# Side-chain replacements in a minibinder against an archaeal methyltransferase

A glutamate set among arginines on one helix distinguished the binding site on the target, putative ribosomal RNA large subunit methyltransferase H from Archaea. All structures and effects on binding described here were computed rather than measured.

Target sequence: MGRITVHLHGRPKERSMADAMDLYLARLRQRGVRVQAHPAKTSLKAYVEAPPEGSHRVLLDEGGDLLDSLEFAERLRSWTLGSGDVHLMVGPPDGWGDQGGNLPRLSLSRLTMPHELAGVVLLEQVYRATEIHRGTAYHRGGA

Starting binder, 69 residues: GEERNPSGLTKEELEQDEKDREELLAAFIKALVDYFKKQGVSDVEIDEIVKNLQKQLIKYLEAIKKANQ

That glutamate, Glu131, formed a salt bridge with Arg21 on the binder's first helix and met Tyr60 and Ile64 on its second. The first helix also laid Leu24, Phe28, Leu32, Tyr35 and Phe36 along a largely hydrophobic stretch of the target. Each trial modified the baseline, meaning the best design up to that point.

Trial 1. Benchmarked against the starting design, the S7A variant ranked about equally for predicted binding. Ser7, in the binder's N-terminal loop, had only grazed target Arg134 and Gly135, and alanine found no lasting partner, suggesting that the hydroxyl contributed little. Binder Ala67 gained contact with target Thr136, but the replacement was not retained.

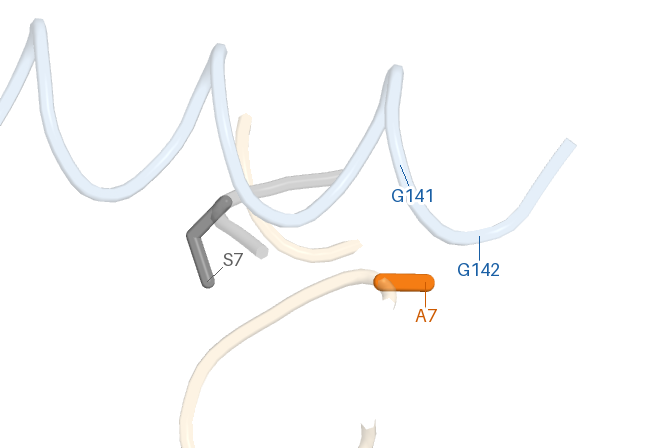
S7A near target Gly141 and Gly142, with the old binder overlaid on the new pose, the old side chain gray, the new one orange and target residues blue. Each close-up shows one of several predicted models, with close polar atoms joined by dashes; the description keeps to bonds found in a majority of the models.

Trial 2. Carrying E23Y/F28N/Y60N/A67L, the binder was predicted to be far weaker than the baseline, which was kept. The variant could not be placed reliably on the target. It lacked the salt bridge from binder Glu23 to target Arg27, the Phe28 ring that had rested on target Tyr24, Val120, Val121 and Glu124, and the Tyr60 ring that had engaged target Arg128 and Glu131. Exchanging two aromatic residues for small polar ones plausibly cost much packing, although no replacement was isolated.

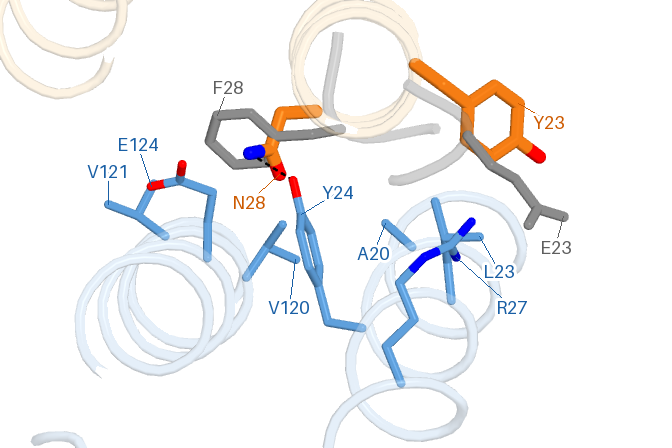
F28N and E23Y with target Leu23, Tyr24, Arg27, Val120, Val121 and Glu124.

Trial 3. In the model, the S7H variant looked like neither a better nor a worse binder than the baseline. Histidine traded the loop serine's marginal contacts for an equally faint one with target Gly141, and binder Ala67 again met target Thr136. The ring apparently found nothing to settle against, and serine stayed.

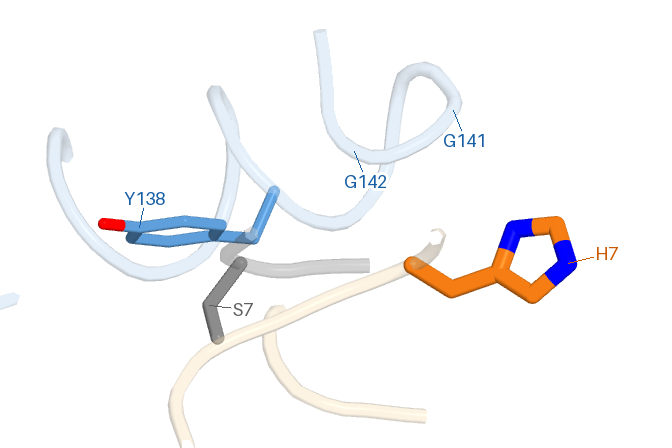
S7H near target Tyr138, Gly141 and Gly142, with the old binder overlaid on the new pose.

Trial 4. The R21L variant ranked far below the baseline for predicted binding and was discarded. Leucine could not maintain the salt bridge to target Glu131 and merely brushed target Tyr127. The binder shifted, and its Leu9, Lys30 and Tyr60 lost packing against target Arg134, Ser16 and Glu131, respectively. Arg21 therefore seemed to help position the whole binder.

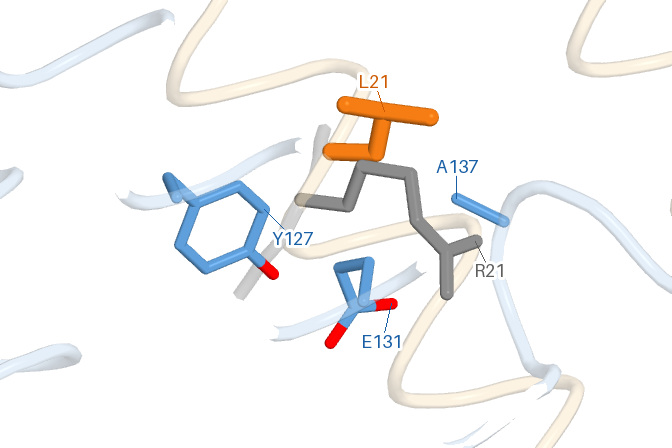
R21L with target Tyr127, Glu131 and Ala137.

Trial 5. With Q56D, the design was expected to bind more strongly, and it became the baseline. Gln56, on the binder's second helix, had scarcely reached target Arg128. Aspartate formed a salt bridge with that arginine and hydrogen bonds to target Ser69, including its backbone, which probably outweighed the nearby like charge of target Asp68. Elsewhere, binder Ile49 gained contact with target Leu111, while binder Lys30 left target Ser16.

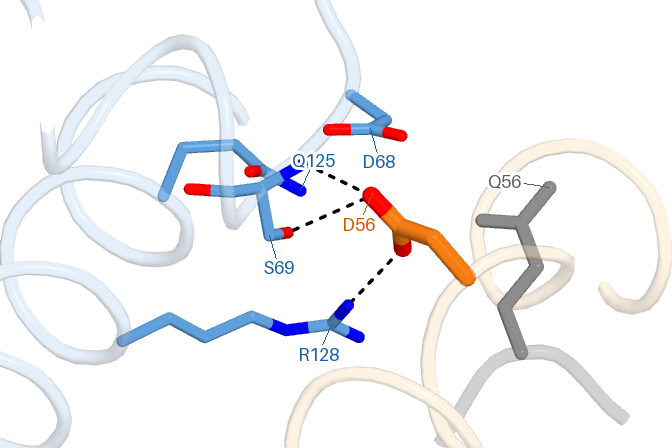
Q56D with target Asp68, Ser69, Gln125 and Arg128.

Trial 6. The P6Y/A27I/L32W/D34R variant looked like a much worse binder in the model and was set aside. On the binder's first helix, Ile27 added target Leu23 to its partners, and Trp32 spread beyond target Leu117 to Leu111, Met113 and Val121. Binder Arg34 lost the aspartate's hydrogen bond to target Ser16, and Tyr6 in the binder's loop made no stable contact. Broader contact thus did not ensure a better fit; crowding was a possible cause, but the responsible replacement was not identified.

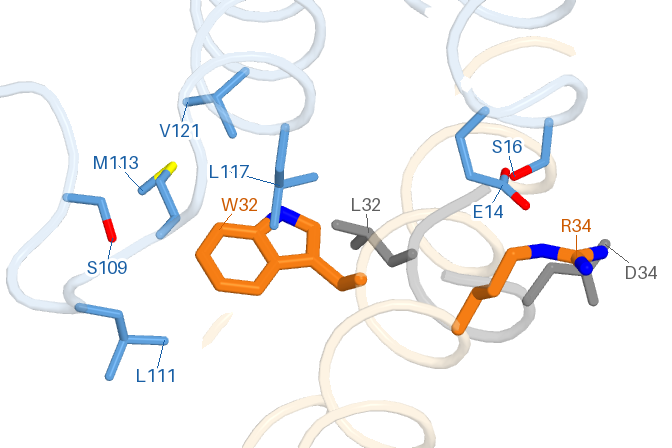
L32W and D34R with target Glu14, Ser16, Leu111, Met113, Leu117 and Val121.

Trial 7. Against the baseline, E13D/L24F/I49N/N52Y ranked far lower for computed binding and was dropped. No dependable arrangement of the complex emerged. Previously, binder Leu24 had nestled among target Leu23, Tyr24, Arg27 and Tyr127, binder Ile49 and Asn52 had lain on target Leu111, and binder Glu13 had been peripheral. Phenylalanine may have been too bulky for the leucine's place, though the other replacements could also have contributed.

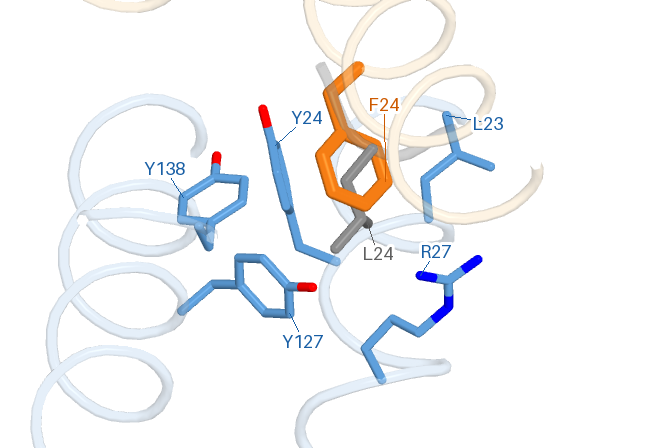
L24F with target Leu23, Tyr24, Arg27, Tyr127 and Tyr138.

Trial 8. Carrying S7A, now alongside Asp56, the binder was predicted to be about as strong as the baseline. Position 7 gave up packing on target Gly135 for a glancing contact with target Tyr138. Binder Leu9 also reached that tyrosine, while binder Ile49 left target Leu111. These small changes may have offset one another, and the baseline stood.

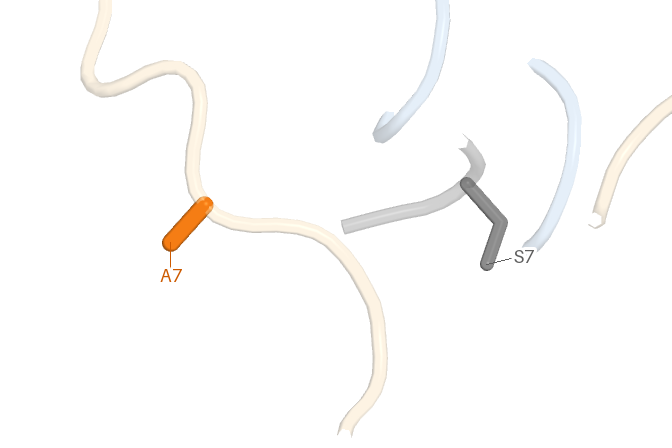
S7A with the old binder overlaid on the new pose and no target residue close enough to draw.

Trial 9. The R21K variant appeared to be a far worse binder in the model and was not kept. Lysine preserved the salt bridge to target Glu131 and lay against target Tyr127. Nevertheless, the binder moved, losing the contact of its Leu9 with target Arg134 and a salt bridge from its Lys59 to target Asp68. Positive charge alone was evidently insufficient, and the reach and hydrogen-bonding geometry of arginine's guanidinium group probably mattered.

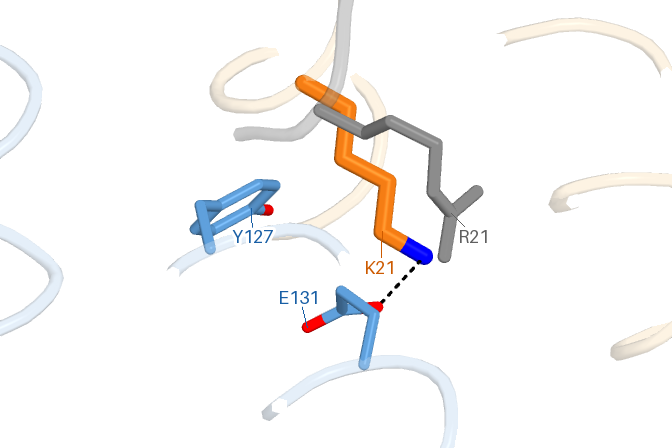
R21K with target Tyr127 and Glu131.

Trial 10. The I49R variant ranked level with the baseline for predicted binding and was not adopted. Isoleucine on the binder's second helix had rested against target Leu111, which arginine hardly touched. This hydrophobic contact seemed dispensable.

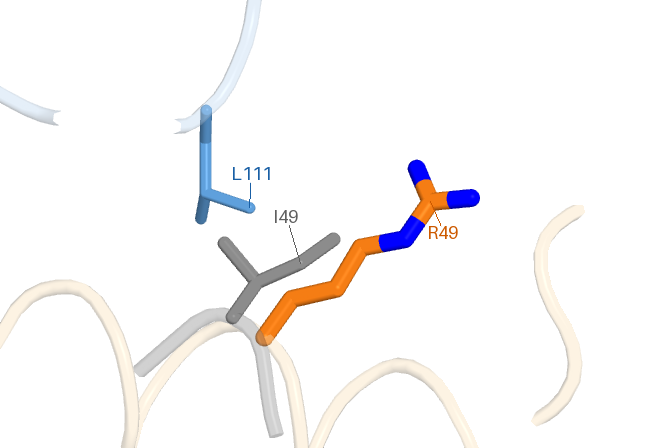
I49R with target Leu111.

Trial 11. With P6A/L9F/L57Y/A67L, the binder was predicted to be stronger, and all four replacements entered the baseline. Near the end of the binder's second helix, Ala67 had contacted target Gly135, whereas leucine also covered target Ile132 and Thr136. Binder Phe9 kept its predecessor's contact with target Arg134, while binder Ala6 and Tyr57 remained marginal. Binder Tyr35 also gained a hydrogen bond to target Glu116. The added nonpolar packing at position 67 was a plausible contributor, but it was not tested alone.

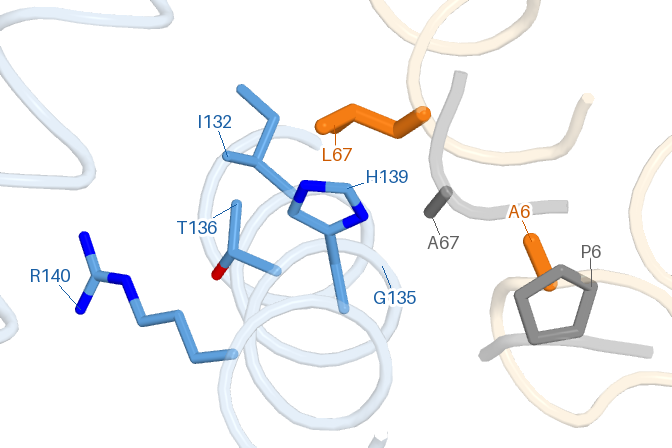
A67L and P6A with target Ile132, Gly135, Thr136, His139 and Arg140.

Trial 12. As modelled, the G8L variant looked neither better nor worse than the baseline. Leucine in the binder's loop lay against target Tyr138, which glycine had only skimmed, but binder Leu67 lost target Thr136. The gain and loss may have cancelled, and glycine was retained.

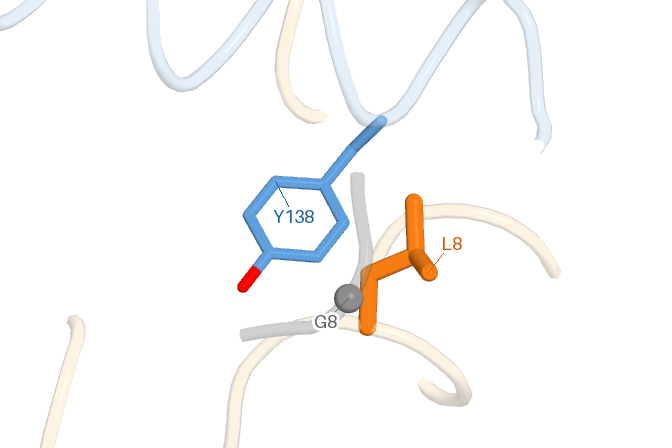
G8L with target Tyr138.

Trial 13. Compared with the baseline, L24G ranked lower for predicted binding and was rejected. Removing the side chain eliminated its packing against target Leu23, Tyr24, Arg27 and Tyr127, leaving a backbone hydrogen bond to Tyr24. Binder Phe28 also lost contact with target Tyr24, and binder Tyr35 exchanged target Glu116 for Met17. An unfilled hollow, perhaps compounded by glycine's poor helix propensity, was the likely cause.

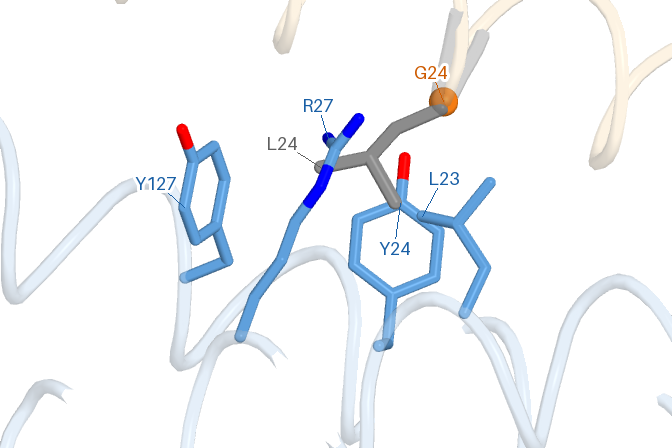
L24G with target Leu23, Tyr24, Arg27 and Tyr127.

Trial 14. Carrying D20M, the design was expected to bind much like the baseline, which remained in place. Methionine on the binder's first helix still leaned on target Arg27 but could not form the aspartate's salt bridge. That bridge may have been expendable because binder Glu23 offered the same arginine another acidic partner.

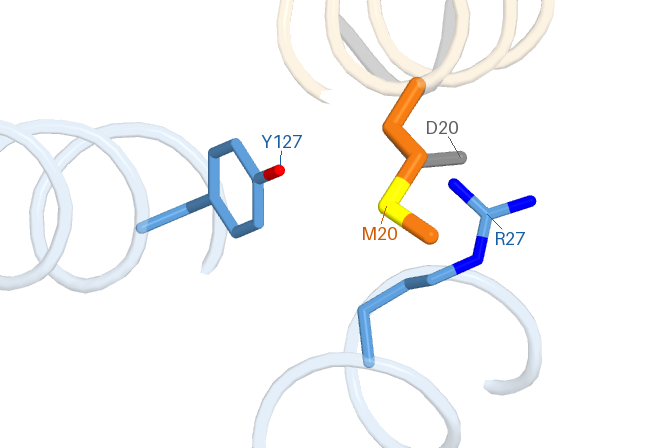
D20M with target Arg27 and Tyr127.

Trial 15. The D20R/R21H/L53Y/D56E variant looked like a far poorer binder in the model and was abandoned. Binder Arg20 put a positive charge beside target Arg27 in place of a salt bridge, and binder His21 replaced the bridge to target Glu131 with hydrogen bonds and packing to Glu131 and Tyr127. On the binder's second helix, Glu56 kept the bridge to target Arg128, and Tyr53 gained hydrogen bonds to target Glu124 and Arg128. Given trials 4 and 9, the loss of Arg21 was a likely contributor, possibly worsened by repulsion at position 20.

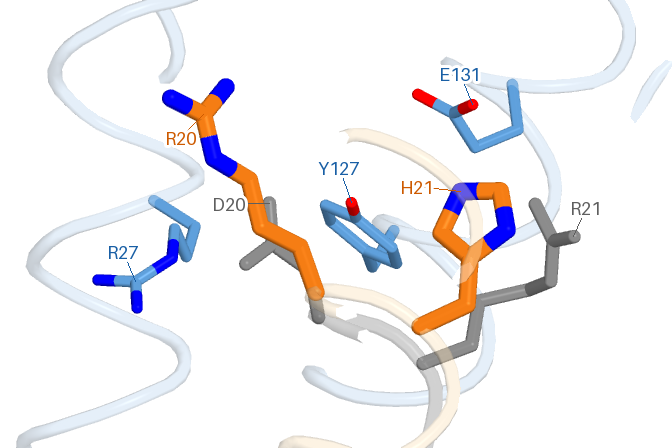
R21H and D20R with target Arg27, Tyr127 and Glu131.

Trial 16. The R21K/F28N/D34E/L67K variant ranked far beneath the baseline for computed binding and was not carried forward. Binder Lys21 still paired with target Glu131, and binder Glu34 with target Ser16. Binder Asn28 hydrogen-bonded to target Tyr24 and Glu124 but no longer covered target Val120 and Val121. Binder Lys67 gained a salt bridge to target Glu74 while leaving target Gly135 and Thr136. Because R21K alone had been very damaging on an earlier baseline, the cost of these other exchanges remained uncertain.

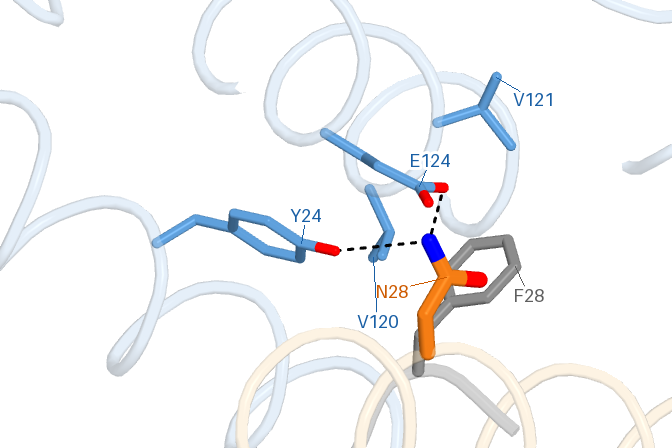
F28N with target Tyr24, Val120, Val121 and Glu124.

Trial 17. With S7A, now in a loop containing Ala6 and Phe9, the binder was predicted to be stronger and became the baseline. Serine had grazed target Gly135 and Tyr138, and alanine grazed only the latter, so its own contacts did not explain the gain. Binder Phe9 newly reached target Gly135, and binder Leu24 recovered a backbone hydrogen bond to target Tyr24. Since S7A had been neutral in trials 1 and 8, its benefit was probably indirect and dependent on the replacements from trial 11.

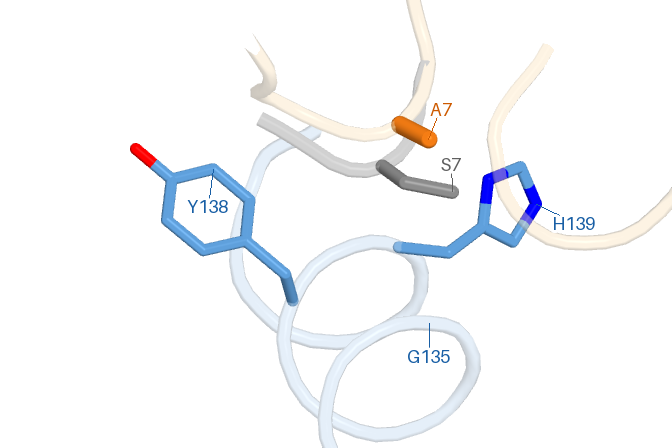
S7A with target Gly135, Tyr138 and His139.

The best design overall carried P6A/S7A/L9F/Q56D/L57Y/A67L. It ranked far above the starting design for predicted binding, and its interface was modelled with confidence.

Final binder: GEERNAAGFTKEELEQDEKDREELLAAFIKALVDYFKKQGVSDVEIDEIVKNLQKDYIKYLEAIKKLNQ

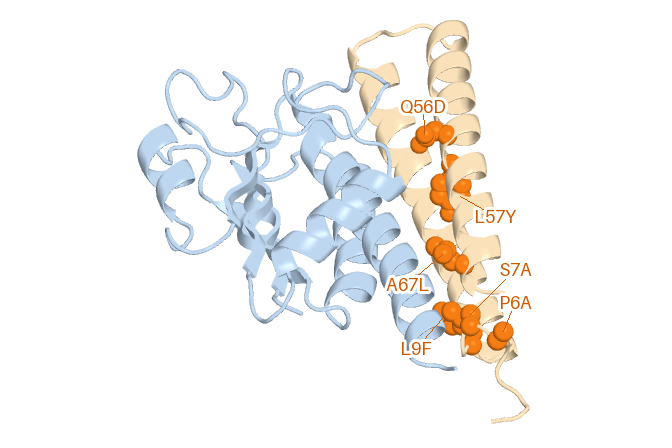
The whole final complex, with the target pale blue, the binder pale orange and side chains that differ from the start shown as orange spheres.

Taken together, the predictions favored a binder with arginine at position 21 facing target Glu131, leucine at 24 filling the space between target Leu23, Tyr24, Arg27 and Tyr127, and aspartate at 56 pairing with target Arg128. Single replacements supported each of these preferences. Combined replacements more tentatively favored phenylalanine at 28 over target Val120 and Val121, tyrosine at 60 against target Arg128 and Glu131, and leucine at 67 on target Ile132, Gly135 and Thr136. Binder Tyr35 and Phe36 covered target Pro114 and Leu117 but were never varied. Binder positions 8, 20 and 49 tolerated the replacements tried singly, and alanine at 7 helped only in one background. The predictions argued against replacing Arg21, even with lysine, and against removing the side chain at 24. Less certainly, they disfavored small polar residues at 28 and 60, extra bulk at 24, 27 and 32, and a positive charge beside target Arg27.